# Substitutions in a minibinder against DNA polymerase III subunit chi

The target is the chi subunit of DNA polymerase III from Hahella, or possibly one domain of it: MPKKADFYLLNTATPEAVNQFVCRLAEKAVRLGNHIYIACRNQEQLQFLDDLLYEFKPDSFLPHALVEESDGKAPIELGSGIHPHQPPAVVVNLSPVVYTETSRVIEIVPNASAEKHIARNKFREYKEVGFEMKTHSLEL

The starting design is a helical minibinder of 82 residues: PTLNEEGLTPEQREALERFRRAAGRFLVAFRDASSEEDLARVKELKRAVYREINAQLRVFSEEQVAIIVEELNARAEEIARR

Here is the predicted structure of the unmutated complex.
């Protein structure tokens, strides 16, 4: 089975809208029965997303854990860098570099020139490694 | 789908009872909230429910916790539609 890279091109660049989309994506993935790992850019974003997952939908409980505190049972794990124990089935990659230690990576591309430049470089790199590429244009 | 409660260990039964108590307090507060103070209390009670979910993950399987959480989410979604 080839590894898959899905690029989500957003129609906004605001950090708030991007992080809200990440939470909705995580919820959808869990509802489809997937375990996911969110590879955050840095510790600040990790803390922000951890808090946001508590609050983004007042009528919804979405179990999640920091990867260092998890025993692997939470459907959503958050961390910085590569997952320390086992290859996650689905990774949402928020870091500026590719994440190839997974069977499926989801890349989020905010609507900004710098972010699009980074995304084009990542797209090329995933393709060179042999990932099956898909692109999705989304209105938020 | 409901959780099969026959044969629970004492630890599992205690965890489930604590979860249900926290969930009940949250649901009542969520249903009745109208002020900023009420909304702040709802957030506190939601975090209390999350602490019990994390405790239940330690003594239940992922599938069992999903059943419990799905039931809570359905009740909260019903309240939110009003």
């Amino acid at each position: 089975m080839p590894k898959k890279a899905d690029f989500y091109l957003l129609n906004t660049a605001t950090p708030e809208a991007v992080n809200q989309f990440v939470c909705r994506l995580a919820e959808k993935a869990v509802r489809l029965g997937n375990h996911i790992y969110i590879a955050c850019r840095n510790q600040e974003q990790l803390q922000f997303l951890d808090d946001l997952l508590y609050e983004f939908k007042p009528d919804s409980f979405l179990p999640h854990a920091l990867v260092e505190e998890s025993d692997g049972k939470a459907p959503i794990e958050l961390g910085s860098g590569i997952h320390p124990h086992q290859p996650p089935a689905v990774v949402v990659n928020l870091s500026p570099v590719v994440y190839t230690e997974t069977s499926r990576v989801i890349e989020i591309v905010p609507n900004a020139s710098a972010e699009k430049h980074i995304a084009r470089n990542k797209f090329r790199e995933y393709k060179e490694v042999g990932f099956e590429m898909k692109t999705h244009s989304l209105e938020l | 789908p409901t959780l099969n409660e026959e044969g629970l260990t004492p630890e599992q039964r205690e965890a489930l009872e604590r979860f249900r108590r926290a969930a009940g307090r949250f649901l009542v507060a969520f249903r009745d909230a109208s002020s900023e103070e009420d909304l702040a209390r709802v957030k506190e009670l939601k975090r209390a429910v999350y602490r019990e979910i994390n405790a239940q993950l330690r003594v239940f399987s992922e599938e069992q916790v999903a059943i419990i959480v799905e039931e809570l989410n359905a009740r909260a979604e019903e309240i939110a539609r009003r």

The site centers on a target loop running from K57 to P63, flanked by helical Y54 and E55 and by strand residue H64. Target F61 sits among side chains from all three binder helices, while target R31, H35 and K73 lie around the edge.

All structures and outcomes here are computed, and none is measured in an experiment. Each variant is built on the incumbent, the best design so far, and compared with it.

## V49F/E62Q

Problem: How does the starting design fare with V49F in helix 2 and E62Q in helix 3?

Solution: It ranks far lower, and both substitutions are dropped. Binder V49 lies against target F61, and binder E62 hydrogen-bonds to target H35, but the variant has no reliable bound structure. Phenylalanine may crowd the space around F61, though its effect cannot be separated from that of E62Q.

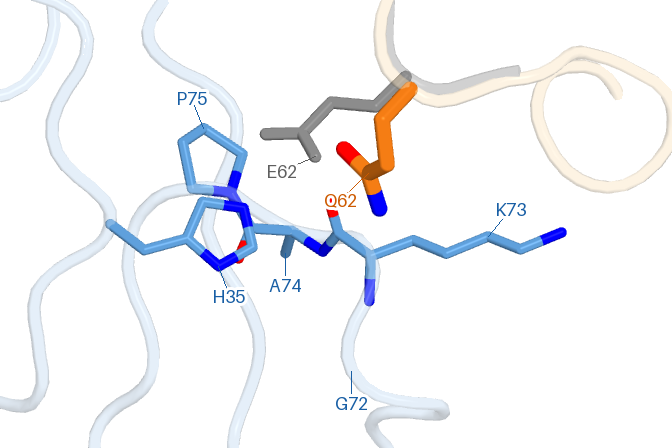
E62Q near target H35 and K73, overlaid on the earlier design's pose, with the old side chain gray, the new one orange and target residues blue. These views use one predicted model apiece and draw its polar contacts as dashes; some don't hold up in repeat predictions, and the text doesn't count them.

## F26M/E77A

Problem: What follows from F26M in helix 1 and E77A in helix 3?

Solution: The pair is predicted to destabilize the complex greatly and is rejected. Binder F26 touches target F61, and binder E77 forms a salt bridge with target R31. Methionine gives up the ring and alanine the charge, but no convincing pose emerges to show which matters.

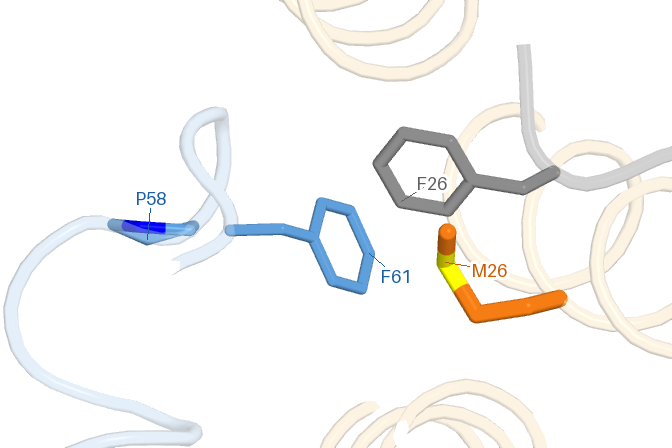
F26M beside target P58 and F61.

## F26Y/K43R

Problem: What do the conservative substitutions F26Y and K43R do?

Solution: They come out far behind in the prediction, leaving the incumbent in place. Tyrosine adds a hydroxyl near target F61, and arginine brings a broader charged group where binder K43 meets target E55. Burying that hydroxyl could be costly, but the variant's placement is too uncertain to tell.

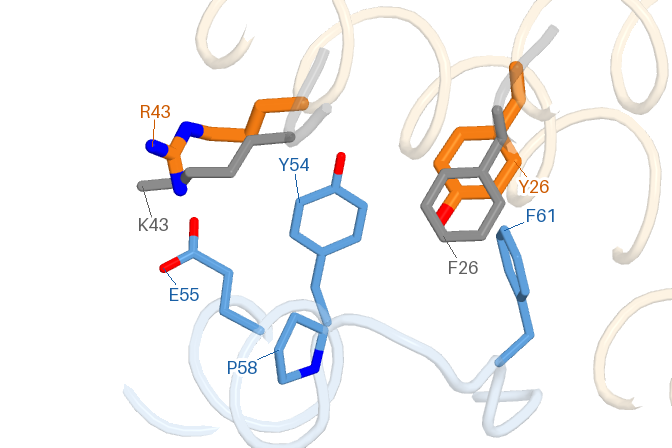
F26Y and K43R with target Y54, E55, P58 and F61.

## R47W/E62N

Problem: How does R47W in helix 2 fare alongside E62N?

Solution: This variant ranks lower and is set aside. Binder R47 rests on target Y54 and pairs with target E55, whereas tryptophan finds no lasting contact. Binder N62 touches target K73 instead of H35. Elsewhere, binder L57 reaches target A74, but binder K46 loses its bond to target P58 and binder Y50 leaves target H64. The missing salt bridge plausibly contributes.

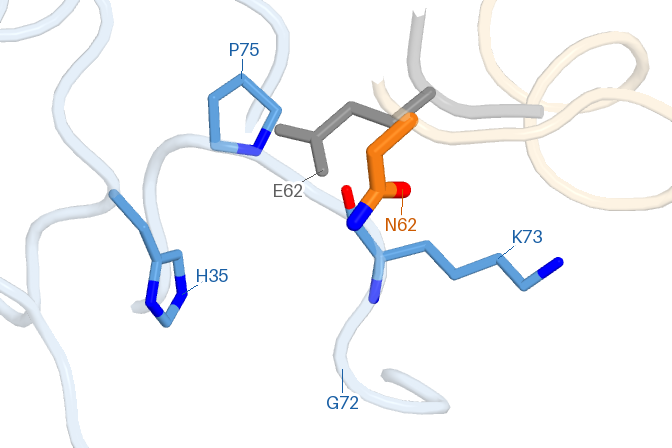
E62N among target H35, G72, K73 and P75.

## F30Y/R58I

Problem: What is the effect of F30Y in helix 1 with R58I in helix 2?

Solution: The combination is expected to hurt and is not kept. Binder F30 covers target P58 and D59, while tyrosine retains only D59. Binder R58 just grazes target E69 and K73, and its replacement hydrogen-bonds to K73 through the backbone. That gain may not repay the lost contact between ring and proline.

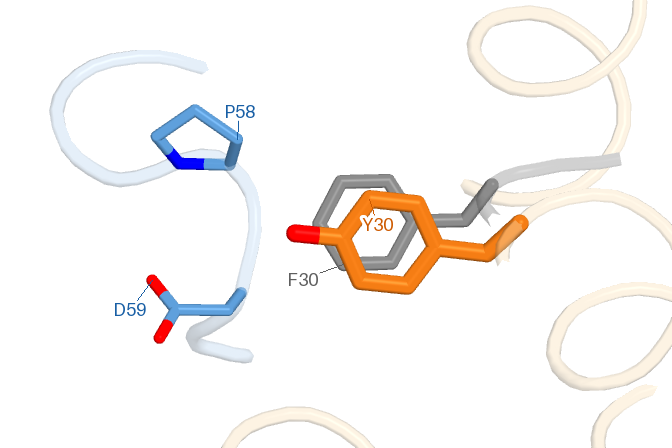
F30Y next to target P58 and D59.

## R25E/L57Y

Problem: Where does R25E in helix 1, joined by L57Y in helix 2, leave the design?

Solution: It comes out ahead in the prediction and becomes the incumbent. Binder L57 only brushes target K73, but tyrosine lies across target K73, A74 and P75, whose nonpolar portions suit a broad ring. Binder position 25 makes no persistent contact in either form. The added packing is the likelier cause, although it is not tested alone.

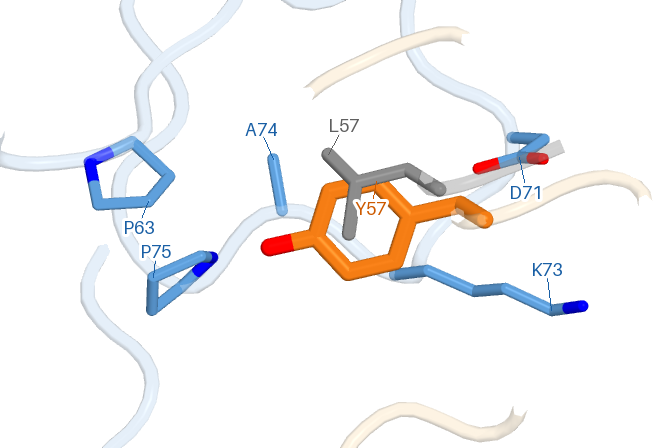
L57Y with target P63, D71, K73, A74 and P75.

## E62Y/E77Y

Problem: What happens when E62Y and E77Y put tyrosines into helix 3?

Solution: The design ranks much lower, so both glutamates stay. Binder Y62 trades target H35 for packing on target G33 and P75 and a bond to the N34 backbone. In the incumbent, binder E77 sits near the like charge of target D59, which tyrosine scarcely touches. These contacts do not explain so large a drop.

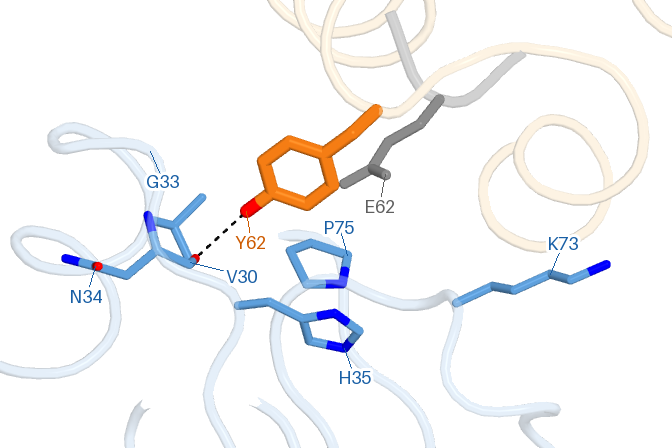
E62Y amid target V30, G33, N34, H35, K73 and P75.

## E62S/E77H

Problem: How do E62S and E77H perform at the same positions?

Solution: Together they are predicted to stabilize the complex, and both carry forward. Binder S62 hydrogen-bonds to the backbone of target K73, replacing the link to H35. Binder H77 turns a likely repulsion with target D59 into a hydrogen bond. Since the tyrosines also remove both negative charges, the size and fit of the replacements probably matter too.

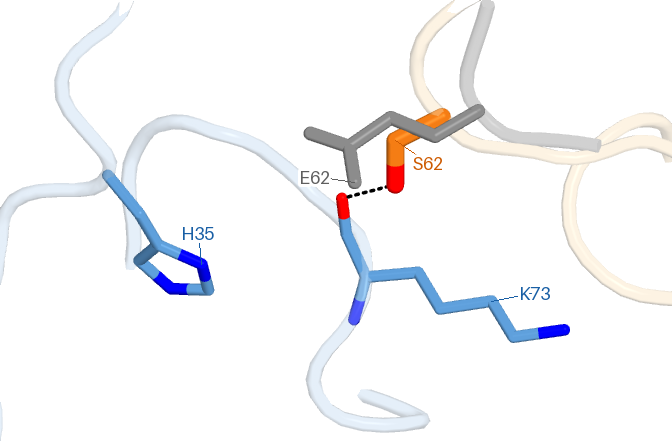
E62S with target H35 and K73.

## E44R/N54D

Problem: What comes of changing the charges on helix 2 with E44R/N54D?

Solution: The variant ranks higher and takes over as incumbent. Binder position 44 has no consistent target contact before or after, and binder D54 loses the asparagine's faint touch on target H64. Binder Y57 gains target P63, while binder Y50 loses H64. The contacts offer no clear explanation, so the effect may be indirect.

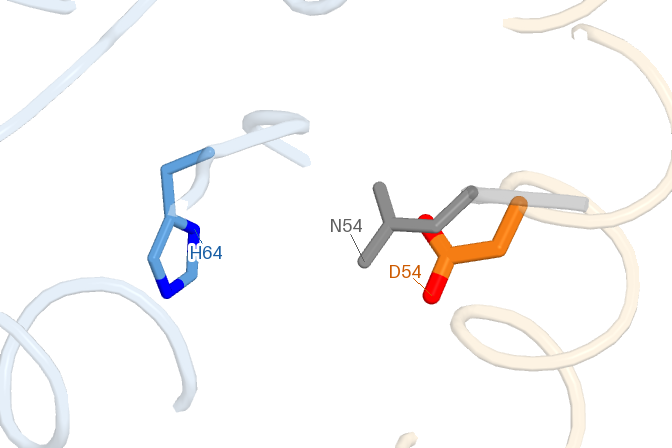
N54D near target H64.

## F30L/Y57M

Problem: What if F30L and Y57M replace aromatic side chains with nonaromatic ones?

Solution: The design falls behind in the prediction, and the rings are retained. Binder L30 hardly reaches target P58 and D59. Binder M57 keeps the packing on target K73 and A74 and the backbone bond to K73, but loses target P63. Binder V69 also slips off target F61. Thinner packing is a reasonable explanation.

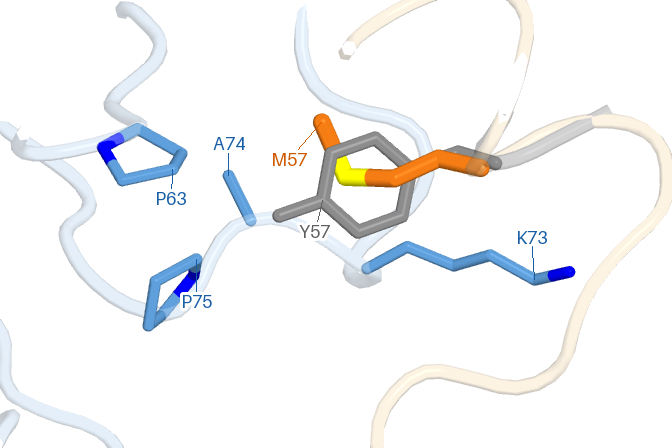
Y57M against target P63, K73, A74 and P75.

## F26M/K43E

Problem: How does F26M fare when its partner is K43E?

Solution: This pair is expected to hurt considerably and is discarded. Binder M26 still contacts target F61, but binder E43 only skims target Y54 and E55, where lysine lies against E55. A negative charge beside that glutamate probably repels it. However, F26M does poorly with E77A as well, so it may share the blame.

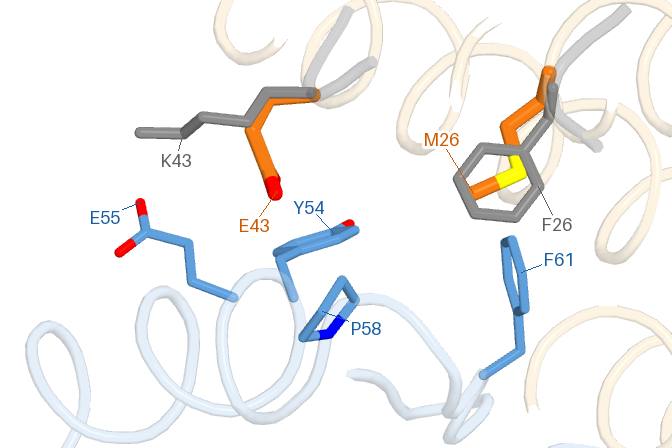
F26M and K43E with target Y54, E55, P58 and F61.

## F60L/H77S

Problem: What results from F60L in a binder loop and H77S in helix 3?

Solution: The ranking is essentially unchanged, and the incumbent stays. Binder position 60 loses a marginal contact with target K73, and binder S77 gives up the hydrogen bond to target D59. Unless the substitutions offset each other, that bond appears dispensable.

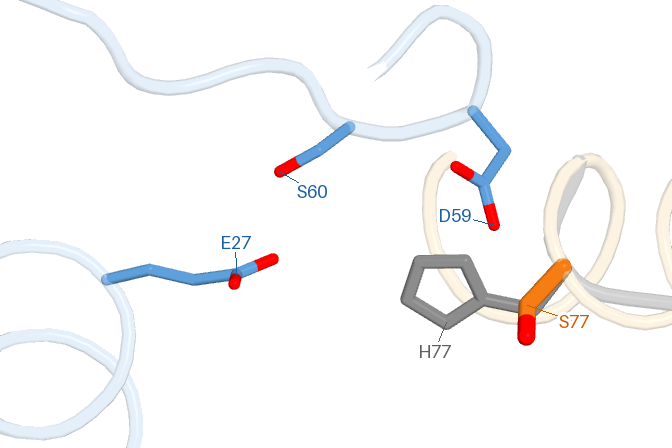
H77S near target E27, D59 and S60.

## F30N/K46Y

Problem: How does the design respond to F30N in helix 1 and K46Y in helix 2?

Solution: It lands far behind in the prediction, and neither substitution survives. Binder K46 touches target F61 and donates hydrogen bonds to the backbones of target Y54, K57 and S60, an arrangement tyrosine is unlikely to reproduce. F30N also removes the ring covering target P58. The variant has no dependable pose, so these reasons remain inferences.

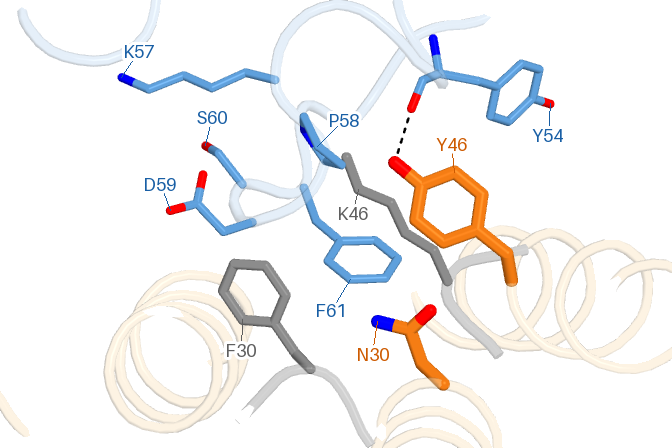
K46Y and F30N with target Y54 and the loop from K57 to F61.

## K46N/V69A

Problem: What do the shorter side chains of K46N/V69A do?

Solution: Strong destabilization is predicted, so the incumbent stands. Asparagine probably lacks the reach, as well as the charge, that lets binder K46 engage the target's backbone carbonyls. Alanine trims binder V69, which touches target F61 and P63. With the binding pose uncertain, either loss could be responsible.

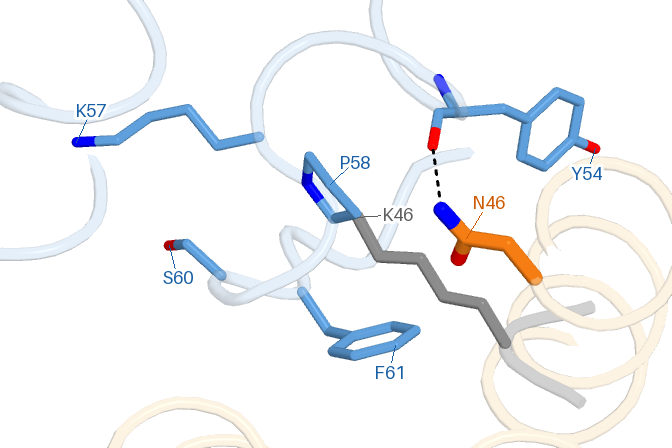
K46N with target Y54, K57, P58, S60 and F61.

## I53M/N73H

Problem: How do I53M in helix 2 and N73H in helix 3 compare with the incumbent?

Solution: They rank far lower and are dropped. Binder M53, like isoleucine, contacts target F61 and P63. Binder N73 lies against target S60 and F61 and bonds to the F61 backbone, whereas histidine bonds to target R31 and the D59 backbone instead.

New contacts appear elsewhere, including a salt bridge from binder E70 to target R31. However, binder F30 loses target D59, binder V69 loses target F61, and binder Y57 loses its bond to target K73. Peripheral gains seem not to compensate for a disturbed center.

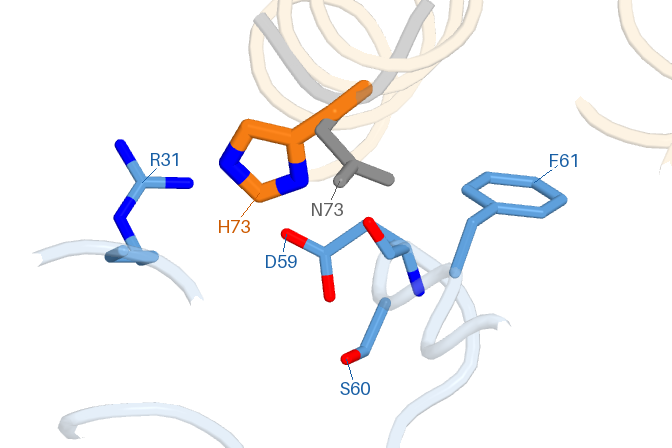
N73H among target R31, D59, S60 and F61.

## Y50I/L72V

Problem: What is the outcome of Y50I in helix 2 with L72V in helix 3?

Solution: The pair is expected to hurt greatly and is not adopted. Binder Y50 spans target Y54, F61 and L62 and hydrogen-bonds to the L62 backbone, while binder L72 borders F61. Isoleucine has neither ring nor hydroxyl, and valine is shorter than leucine. Both could loosen the fit, although no trustworthy pose is available to confirm this.

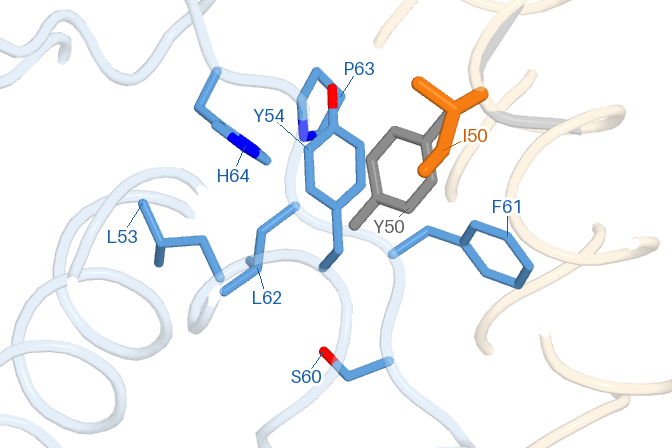
Y50I overlaid on the earlier design's pose, with target L53, Y54 and S60 through H64.

## What this target wants from a binder

The best design carries R25E/E44R/N54D/L57Y/E62S/E77H and ranks far above the start, with a confidently predicted interface.

Its sequence is: PTLNEEGLTPEQREALERFRRAAGEFLVAFRDASSEEDLARVKRLKRAVYREIDAQYRVFSSEQVAIIVEELNARAHEIARR

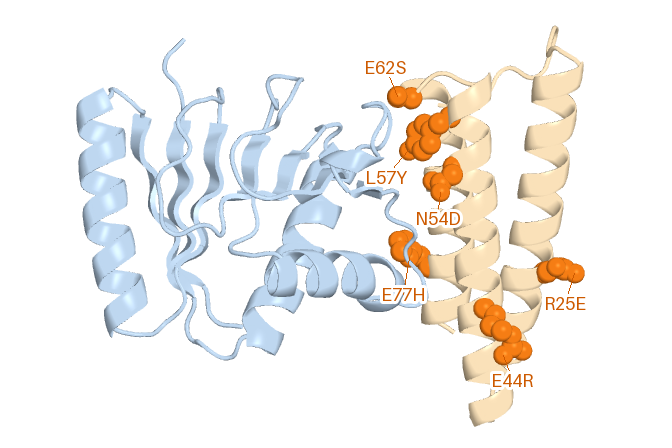
The final complex, with the target pale blue, the binder pale orange and side chains that differ from the start as orange spheres.

The predictions favor a close-fitting, largely nonpolar pocket for target F61, lined by binder F26, V49, Y50, I53, V69 and L72. Around it, binder K46, Y50 and N73 hydrogen-bond to the target backbone, roles that appear to need a long amine, an aromatic hydroxyl and a compact amide, respectively. Every variant altering one of these positions ranks far lower, though substitutions always come in pairs and individual effects remain uncertain.

At the rim, the predictions favor phenylalanine at binder position 30 over target P58, and tyrosine at 57 against target P63, K73 and A74. They also favor binder K43 and R47 near target E55, a small polar serine at 62, and histidine or serine at 77. Binder E25, R44 and D54 accompany gains without a clear interface role.

The changes to avoid, by the same predictions, are reshaping the F61 pocket, giving up its backbone hydrogen bonds for peripheral contacts, and placing acidic side chains beside target E55 or D59.